A phenylalanine in one of the target's loops was the landmark of this site, with several binder side chains gathered around its ring. The target was an FG-GAP-like repeat-containing protein from Actinomycetes, and its partner was a 71-residue minibinder. All structures and binding outcomes here were computed predictions, with nothing measured at the bench.

Target sequence: NTPVASWKSAPNSWHLPFVTLESGDFNGDGRDDIAVWYAYSAGHDTLFTFTANIKGGFNAPFASHTQQAGRWDVKESKFATGDFDGDGRDDLAALYGYPDGSLKMHTFRTNPTGGFTSNVMS

Starting binder: VRRLRERAVAVTRGDNTLVLLRFDARGRLRNRFVLTPDRVRIITPDGDVVQELLFDGDVITEDRVFDPLDD

Predicted structure:
């Protein structure tokens, strides 16, 4: 196993134009956490979570979900957060515009650690 | 009752920095999450850095916690 594998596809440093920040209570503890959507130049995209701690800071971020190269164009996305499945944790929704002009909403649900799972289209 | 938790609002700043403002449950500014290419800083409204997470490539190398974050 590779404990640092959650960071192996992360950049050598954050290239800030590739970063999108979103906030929400992703682990359900009553404190807003921070999601980073990082759109790598190689074409894949990864969601990271910084969970907030009770001291006003953040725990180390972890990667939890990656869209393979060619699967997701962040420029076609509008994000929102909220508890869309009613489980007490905020999730990440993306309204995605396809080349044919259609719009689809995808929801990346969260698990109890605040990490993201695979997206579900609604 | 609807907003009884900490809130964060994303704010973009120029010149290689992204800032997210964090608010307490009463809507008062608690601190800022400041992302630069090699680190995250958590900064109080008074400008004090209270935490620093340093990145070296795709690995977290250091989590520095300063006096304002203790207790």
């Amino acid at each position: 196993n590779t404990p640092v594998a959650s960071w192996k596809s992360a950049p050598n440093s954050w290239h800030l134009p590739f970063v999108t920040l979103e906030s929400g209570d992703f682990n359900g503890d009553g404190r807003d956490d921070i999601a980073v959507w990082y759109a790598y130049s190689a074409g894949h995209d990864t969601l990271f979570t910084f969970t907030a701690n009770i001291k006003g800071g953040f725990n180390a971020p972890f990667a939890s979900h990656t869209q393979q190269a060619g699967r997701w164009d962040v420029k076609e996305s509008k994000f929102a957060t909220g508890d869309f499945d009613g489980d007490g944790r905020d999730d990440l929704a993306a309204l995605y515009g396809y080349p044919d002009g259609s719009l689809k909403m995808h929801t990346f649900r969260t698990n109890p650690t605040g990490g993201f799972t695979s997206n579900v289209m609604s | 009752v609807r907003r009884l938790r900490e809130r964060a609002v994303a704010v973009t700043r120029g010149d290689n920095t992204l800032v997210l403002l964090r608010f307490d449950a009463r809507g008062r500014l608690r601190n800022r999450f400041v992302l630069t290419p090699d680190r995250v800083r958590i900064i109080t409204p008074d400008g004090d850095v209270v935490q620093e997470l340093l990145f070296d490539g795709d690995v977290i190398t250091e989590d520095r916690v300063f006096d304002p974050l203790d207790d």

That landmark, target Phe58, formed a hydrophobic surface with Ile34 and Phe50, covered by binder Leu20, Phe33, Val40, Ile42 and Leu53. Binder Leu35 and Phe55 lay against target Trp14, while binder Arg22, Asn31 and Gln51 hydrogen-bonded to the backbone of the Phe58 loop. Every mutation below was in the binder, and each variant was compared with the reference, meaning the best design up to that point.

The first variant was E6R+R22N. Glu6 had only grazed target Asp32, whereas Arg22 had hydrogen-bonded to the backbone of target Gly56 and leaned on Phe58. Predicted binding was sharply reduced, and no reliable pose emerged. Asparagine may have been too short to replace arginine, although the charge reversal at position 6 could also have contributed.

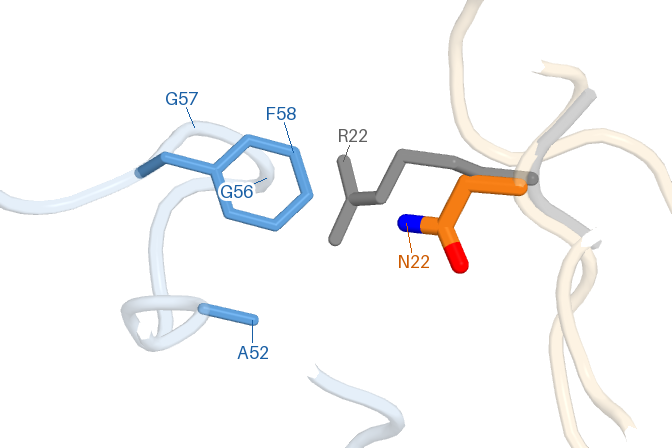
R22N overlaid on the reference pose near target Ala52, Gly56, Gly57 and Phe58, with the old side chain gray, the new one orange and target residues blue. In every panel, a dashed line is a polar contact in that particular model; only those that persist from model to model count as bonds in the text.

In I60A+D70S, the isoleucine had rested on target Pro61, and the aspartate had no lasting contact. This variant scored above the starting design and became the reference. Binder Ala60 now met the target's own Ala60, and binder Asp58 gained contact with target Trp14. A smaller residue at 60 may have let the neighboring loop settle closer, but neither mutation was tested alone.

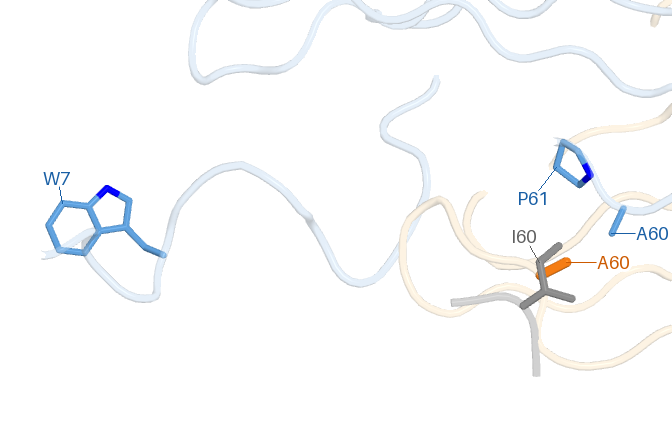
I60A beside target Trp7, Ala60 and Pro61.

D58E+A60G altered the same corner, where Asp58 had touched target Trp14 and Phe48 and hydrogen-bonded to Tyr40, and the alanine had touched target Ala60. The pair was predicted to weaken binding. The binder adopted a different pose, with backbone hydrogen bonds from Glu58 to target Ser41 and from Gly60 to target Ala39. A longer acid and a flexible glycine perhaps supported the earlier loop shape less well.

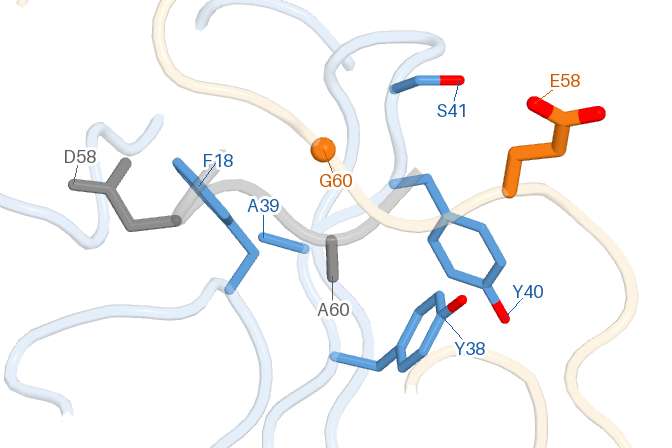
D58E+A60G near target Phe18, Tyr38, Ala39, Tyr40 and Ser41, with the reference overlaid on the variant's pose.

Next came T36S+Q51F+D56E. Thr36 had brushed target Trp14 and Leu16, Asp56 had brushed target Asn12, and Gln51 had hydrogen-bonded to the backbone of target Phe58. The result was expected to be a much weaker binder, and it could not be placed with confidence. A phenylalanine side chain cannot supply glutamine's hydrogen bond, which was one plausible cause.

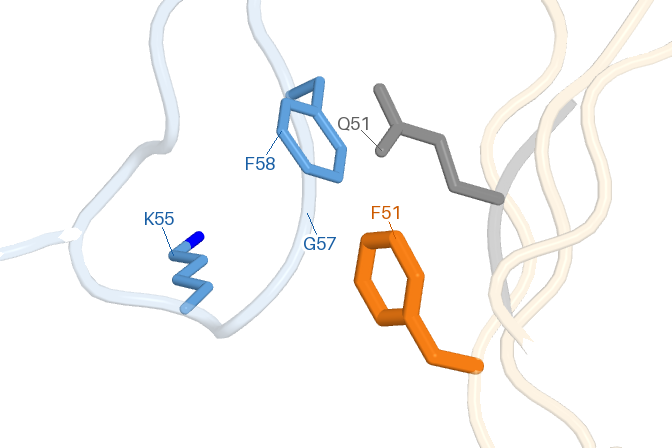
Q51F superimposed on the reference pose, with target Lys55, Gly57 and Phe58.

L18F+Q51M+D58H replaced that glutamine again, along with Leu18, which had sat on target Val19 and Leu21, and Asp58, the partner of target Trp14, Tyr40 and Phe48. It scored far below the reference. In a different pose, Phe18 met target Leu16 and Leu21, Met51 met target Asn59 and Ala60, and His58 bonded through its backbone to target Ser41. These contacts apparently did not make up for the hydrogen bonds given up.

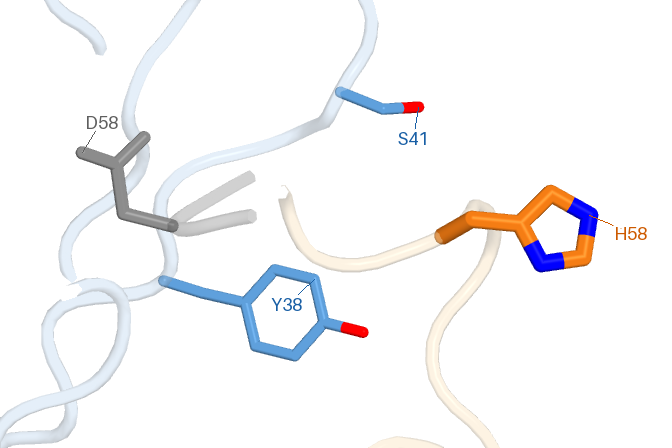
D58H with target Tyr38 and Ser41, the reference superimposed on the variant's pose.

Before P37H+L53M+D58L, Pro37 had shared a backbone hydrogen bond with target Trp14 and touched Leu16, Leu53 had touched target Phe50, and Asp58 had lain among target Trp14, Tyr40 and Phe48. The combination was predicted to strengthen binding and was carried forward. His37 kept the backbone bond, Met53 reached target Phe50, Phe58 and Ala60, and Leu58 nestled among target Trp14, Tyr38, Tyr40 and Phe48. Binder Arg30 gained a hydrogen bond to the backbone of target Ile54, while binder Ala60 lost its contact. Leucine probably suited the aromatic cluster because it avoided the cost of burying a charge, though methionine's reach may have mattered as much.

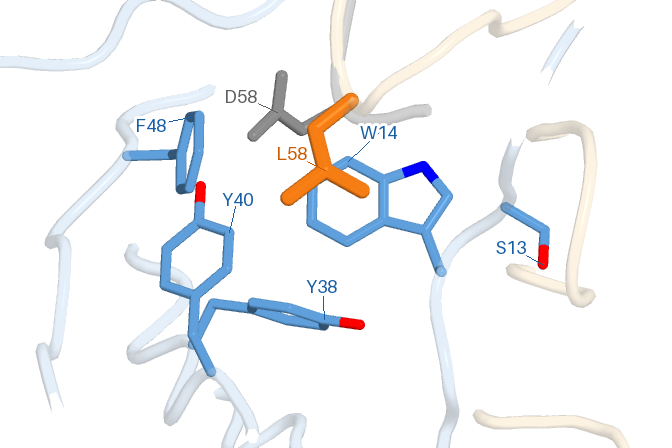
D58L among target Ser13, Trp14, Tyr38, Tyr40 and Phe48.

F33H+M53V changed Phe33, which had covered target Ile34, Phe50 and Phe58, and Met53, which had spanned target Phe50, Phe58 and Ala60. The variant was predicted to bind far more weakly, with no dependable pose. A more polar ring and a shorter side chain likely left this hydrophobic surface poorly covered.

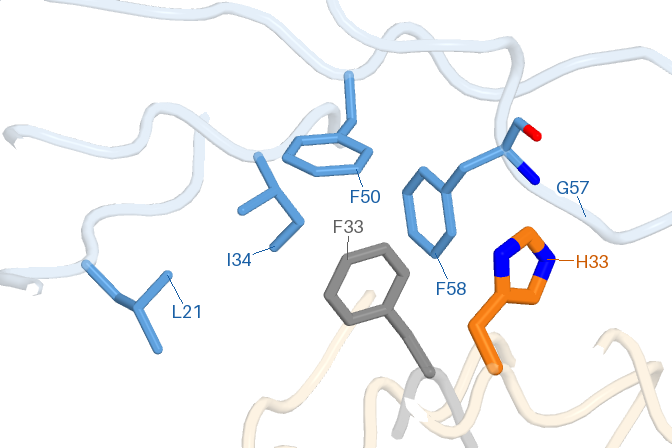
F33H with target Leu21, Ile34, Phe50, Gly57 and Phe58.

In E6L+L35F, Glu6 had made backbone hydrogen bonds with target Gly30 and Asp32 and lain along Arg31, while Leu35 had touched target Trp14, Leu16 and Val19. Predicted binding was reduced. Phe35 kept those partners and added target Leu21, but Leu6 merely skimmed target Asp32, and binder Arg30 lost its bond to target Ile54. Loosening the polar edge may have outweighed the extra packing.

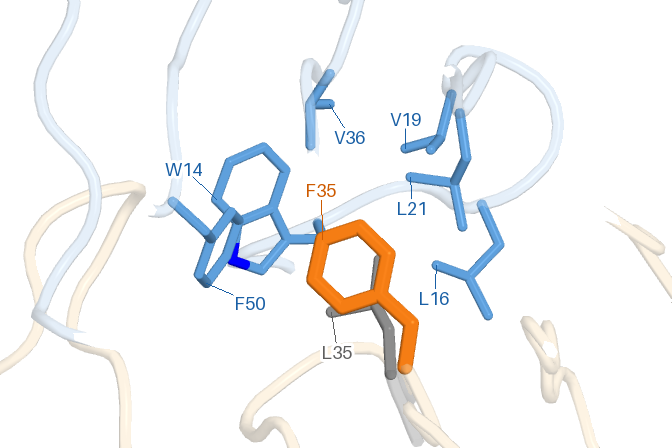
L35F with target Trp14, Leu16, Val19, Leu21, Val36 and Phe50.

A10V+R22D+L58M followed. Ala10 had lightly touched target Leu21, and Leu58 had occupied the aromatic cluster. Arg22, despite sitting near the like-charged target Arg31, had bonded to the backbone of target Asn53, Gly56 and Gly57. This set scored far below the reference. The pose shifted, leaving Val10 without a steady partner, Met58 only glancing off the target, and His37 without its bond to target Trp14. Asp22 still touched target Phe58 but lay near Asp32, so repulsion and the loss of arginine's hydrogen bonds were reasonable suspects.

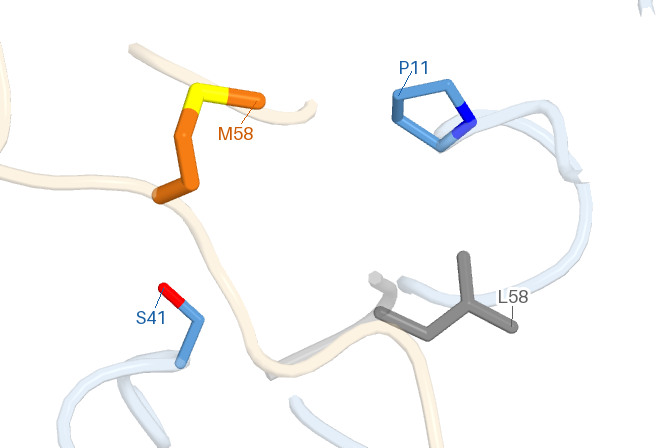
L58M near target Pro11 and Ser41, with the reference overlaid on the variant's pose.

E6D+I42F+D56E involved Glu6, bound along target Gly30 to Asp32, Ile42, seated on target Gly57 and Phe58, and Asp56, in faint contact with target Asn12. It was predicted to weaken binding greatly, and no convincing complex formed. An aromatic ring at 42 may have crowded the target loop, but there were no contacts to confirm that.

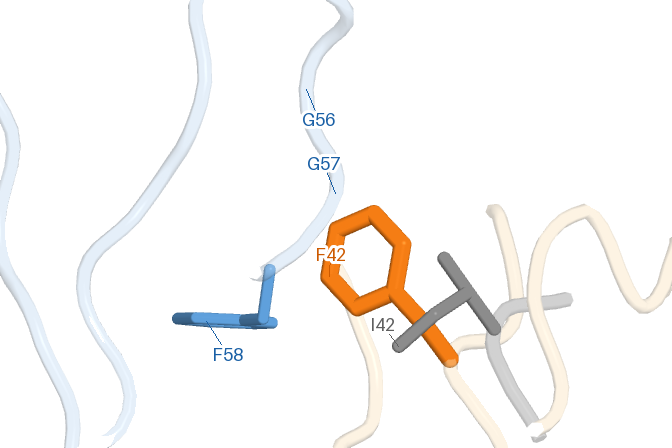
I42F beside target Gly56, Gly57 and Phe58.

E6G+I42L revisited the glutamate beside target Arg31 and the isoleucine on target Gly57 and Phe58. This was expected to be a weaker binder. In a shifted pose, Gly6 hardly reached target Asp32 and Leu42 retained only target Phe58. Binder Arg22 and Asn31 lost their bonds to target Gly56, as did Arg30 to target Ile54. Added flexibility or altered branching may have pulled the binder out of register with that loop.

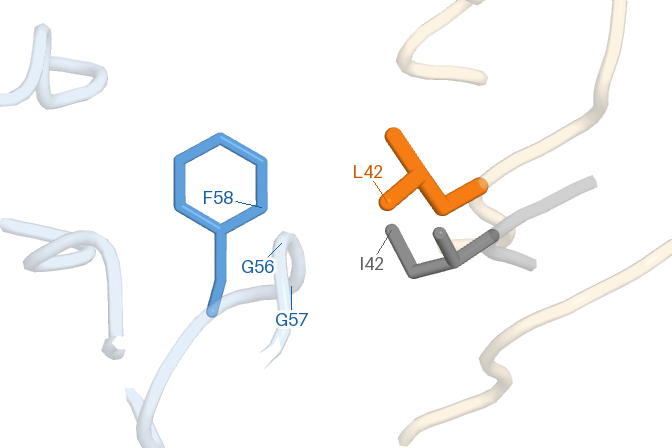
I42L beside target Gly56, Gly57 and Phe58.

R22F+F33E+F55Y replaced the arginine bonded to the target's Phe58 loop, the ring over target Ile34, Phe50 and Phe58, and the ring against target Trp14, Phe50 and Pro61. Predicted binding fell steeply, and the pose was uncertain. Removing hydrogen-bond donors while putting a charge on a hydrophobic patch was probably costly, and the tyrosine's effect could not be separated.

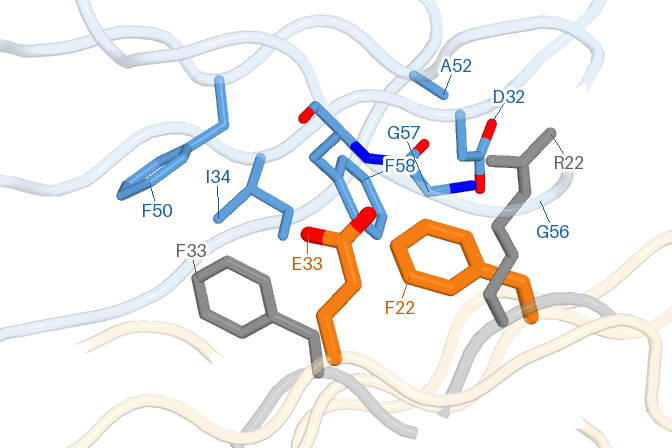
R22F+F33E overlaid on the reference pose, with target Asp32, Ile34, Phe50, Ala52, Gly56, Gly57 and Phe58.

In L20Y+F33P, both original residues had touched target Ile34, with Phe33 also on target Phe50 and Phe58. The variant was predicted to bind much more weakly and lacked a trustworthy pose. Proline has no backbone NH and may have disrupted the strand, while tyrosine may have been too bulky at 20.

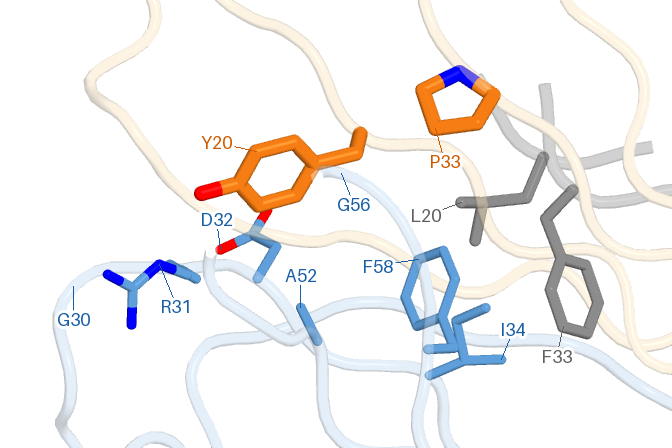
L20Y+F33P overlaid on the reference pose, with target Gly30, Arg31, Asp32, Ile34, Ala52, Gly56 and Phe58.

R22E+M53V swapped out the arginine that had held target Asn53, Gly56 and Gly57 and the methionine across target Phe50, Phe58 and Ala60. It scored far below the reference, with no clear placement. Like the other replacements at 22, glutamate lacked arginine's combination of reach and hydrogen-bond donors, though valine at 53 may have shared the blame.

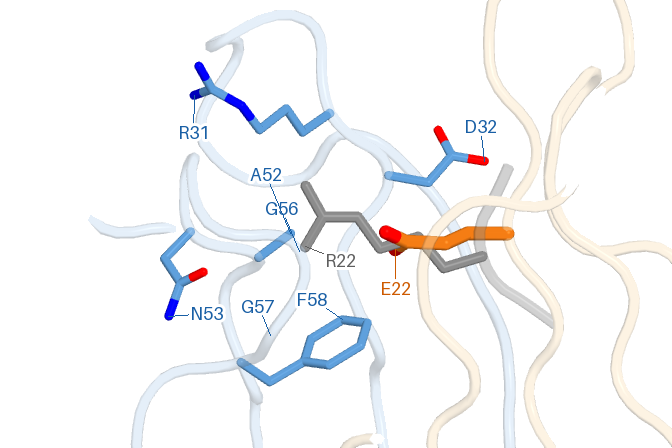
R22E superimposed on the reference pose, with target Arg31, Asp32, Ala52, Asn53, Gly56, Gly57 and Phe58.

For A10P+G14S, Ala10 had just reached target Leu21, and Gly14 had no persistent partner. Predicted binding was improved, making this the reference. Pro10 rested against target Leu21 and Ser14 grazed target Leu16, while binder Leu35 lost contact with target Val19. Proline may have added packing and stiffened the chain, although serine could have helped too.

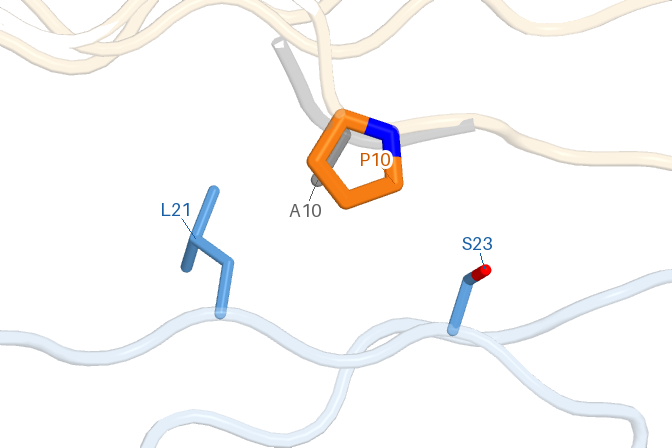
A10P next to target Leu21 and Ser23.

T17A+V65L changed a threonine that had skimmed target Leu16 and a valine with no stable contact. The pair was predicted to weaken binding. Ala17 still skimmed target Leu16 and Leu65 reached target Ala42, but the pose shifted. Binder Phe55 and Gly57 lost their backbone bonds to target Ser13, and binder Leu58 traded target Tyr38 for Pro61. The new peripheral contact may have drawn that loop out of place.

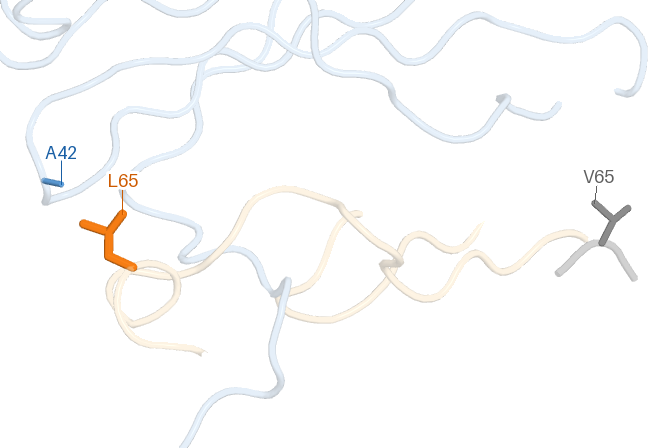
V65L near target Ala42, with the reference overlaid on the variant's pose.

In M53T+G57Q, Met53 had covered target Phe50, Phe58 and Ala60, and binder Gly57 had bonded through its backbone to target Ser13. This was expected to be a far weaker binder. The pose moved, with Thr53 on target Pro61 and Gln57 lacking a steady partner. Binder Ile42 left target Phe58 and binder Leu58 left target Trp14, while the binder's tail met target Arg71 and Trp72. Threonine was probably too short and polar, and the turn may have needed glycine's flexibility.

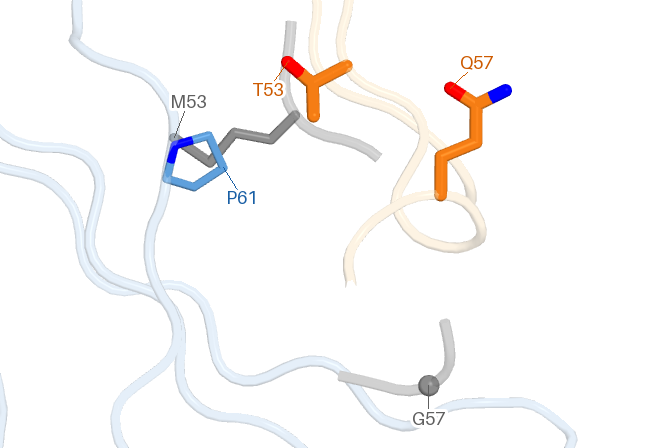
M53T+G57Q near target Pro61, with the reference overlaid on the variant's pose.

The best design overall was A10P+G14S+P37H+L53M+D58L+I60A+D70S. It had a confidently modelled interface and was predicted to bind far more tightly than the start.

Final binder: VRRLRERAVPVTRSDNTLVLLRFDARGRLRNRFVLTHDRVRIITPDGDVVQEMLFDGLVATEDRVFDPLSD

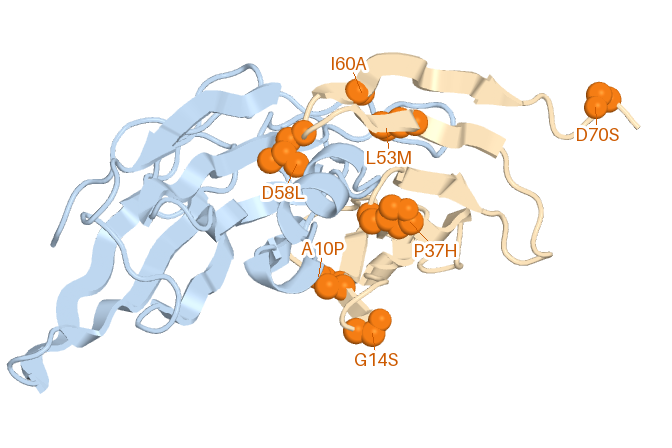
The whole final complex, with the target pale blue, the binder pale orange and side chains that differ from the start as orange spheres.

Because mutations always came in groups, the preferences at single positions remained inferences. The predictions favored a hydrophobic center over target Ile34, Phe50 and Phe58, made from an aromatic binder Phe33, aliphatic Leu20, Val40 and Ile42, and a long, flexible Met53. Around target Trp14 they favored binder Leu35, Phe55 and an uncharged Leu58, with a small Ala60 nearby, and at target Leu21 they favored binder Pro10. The preferred rim was polar, with binder Arg22, Arg30, Asn31 and Gln51 bonding to the backbone of the target's Phe58 loop, Arg5 pairing with target Asp32 and Asp90, and backbone bonds from binder Glu6, His37 and Gly57. The predictions disfavored variants that replaced binder Arg22, Phe33, Glu6 or Gln51, put short branched residues at 53, reshaped Ile42, or gained outlying contacts at the cost of moving the pose.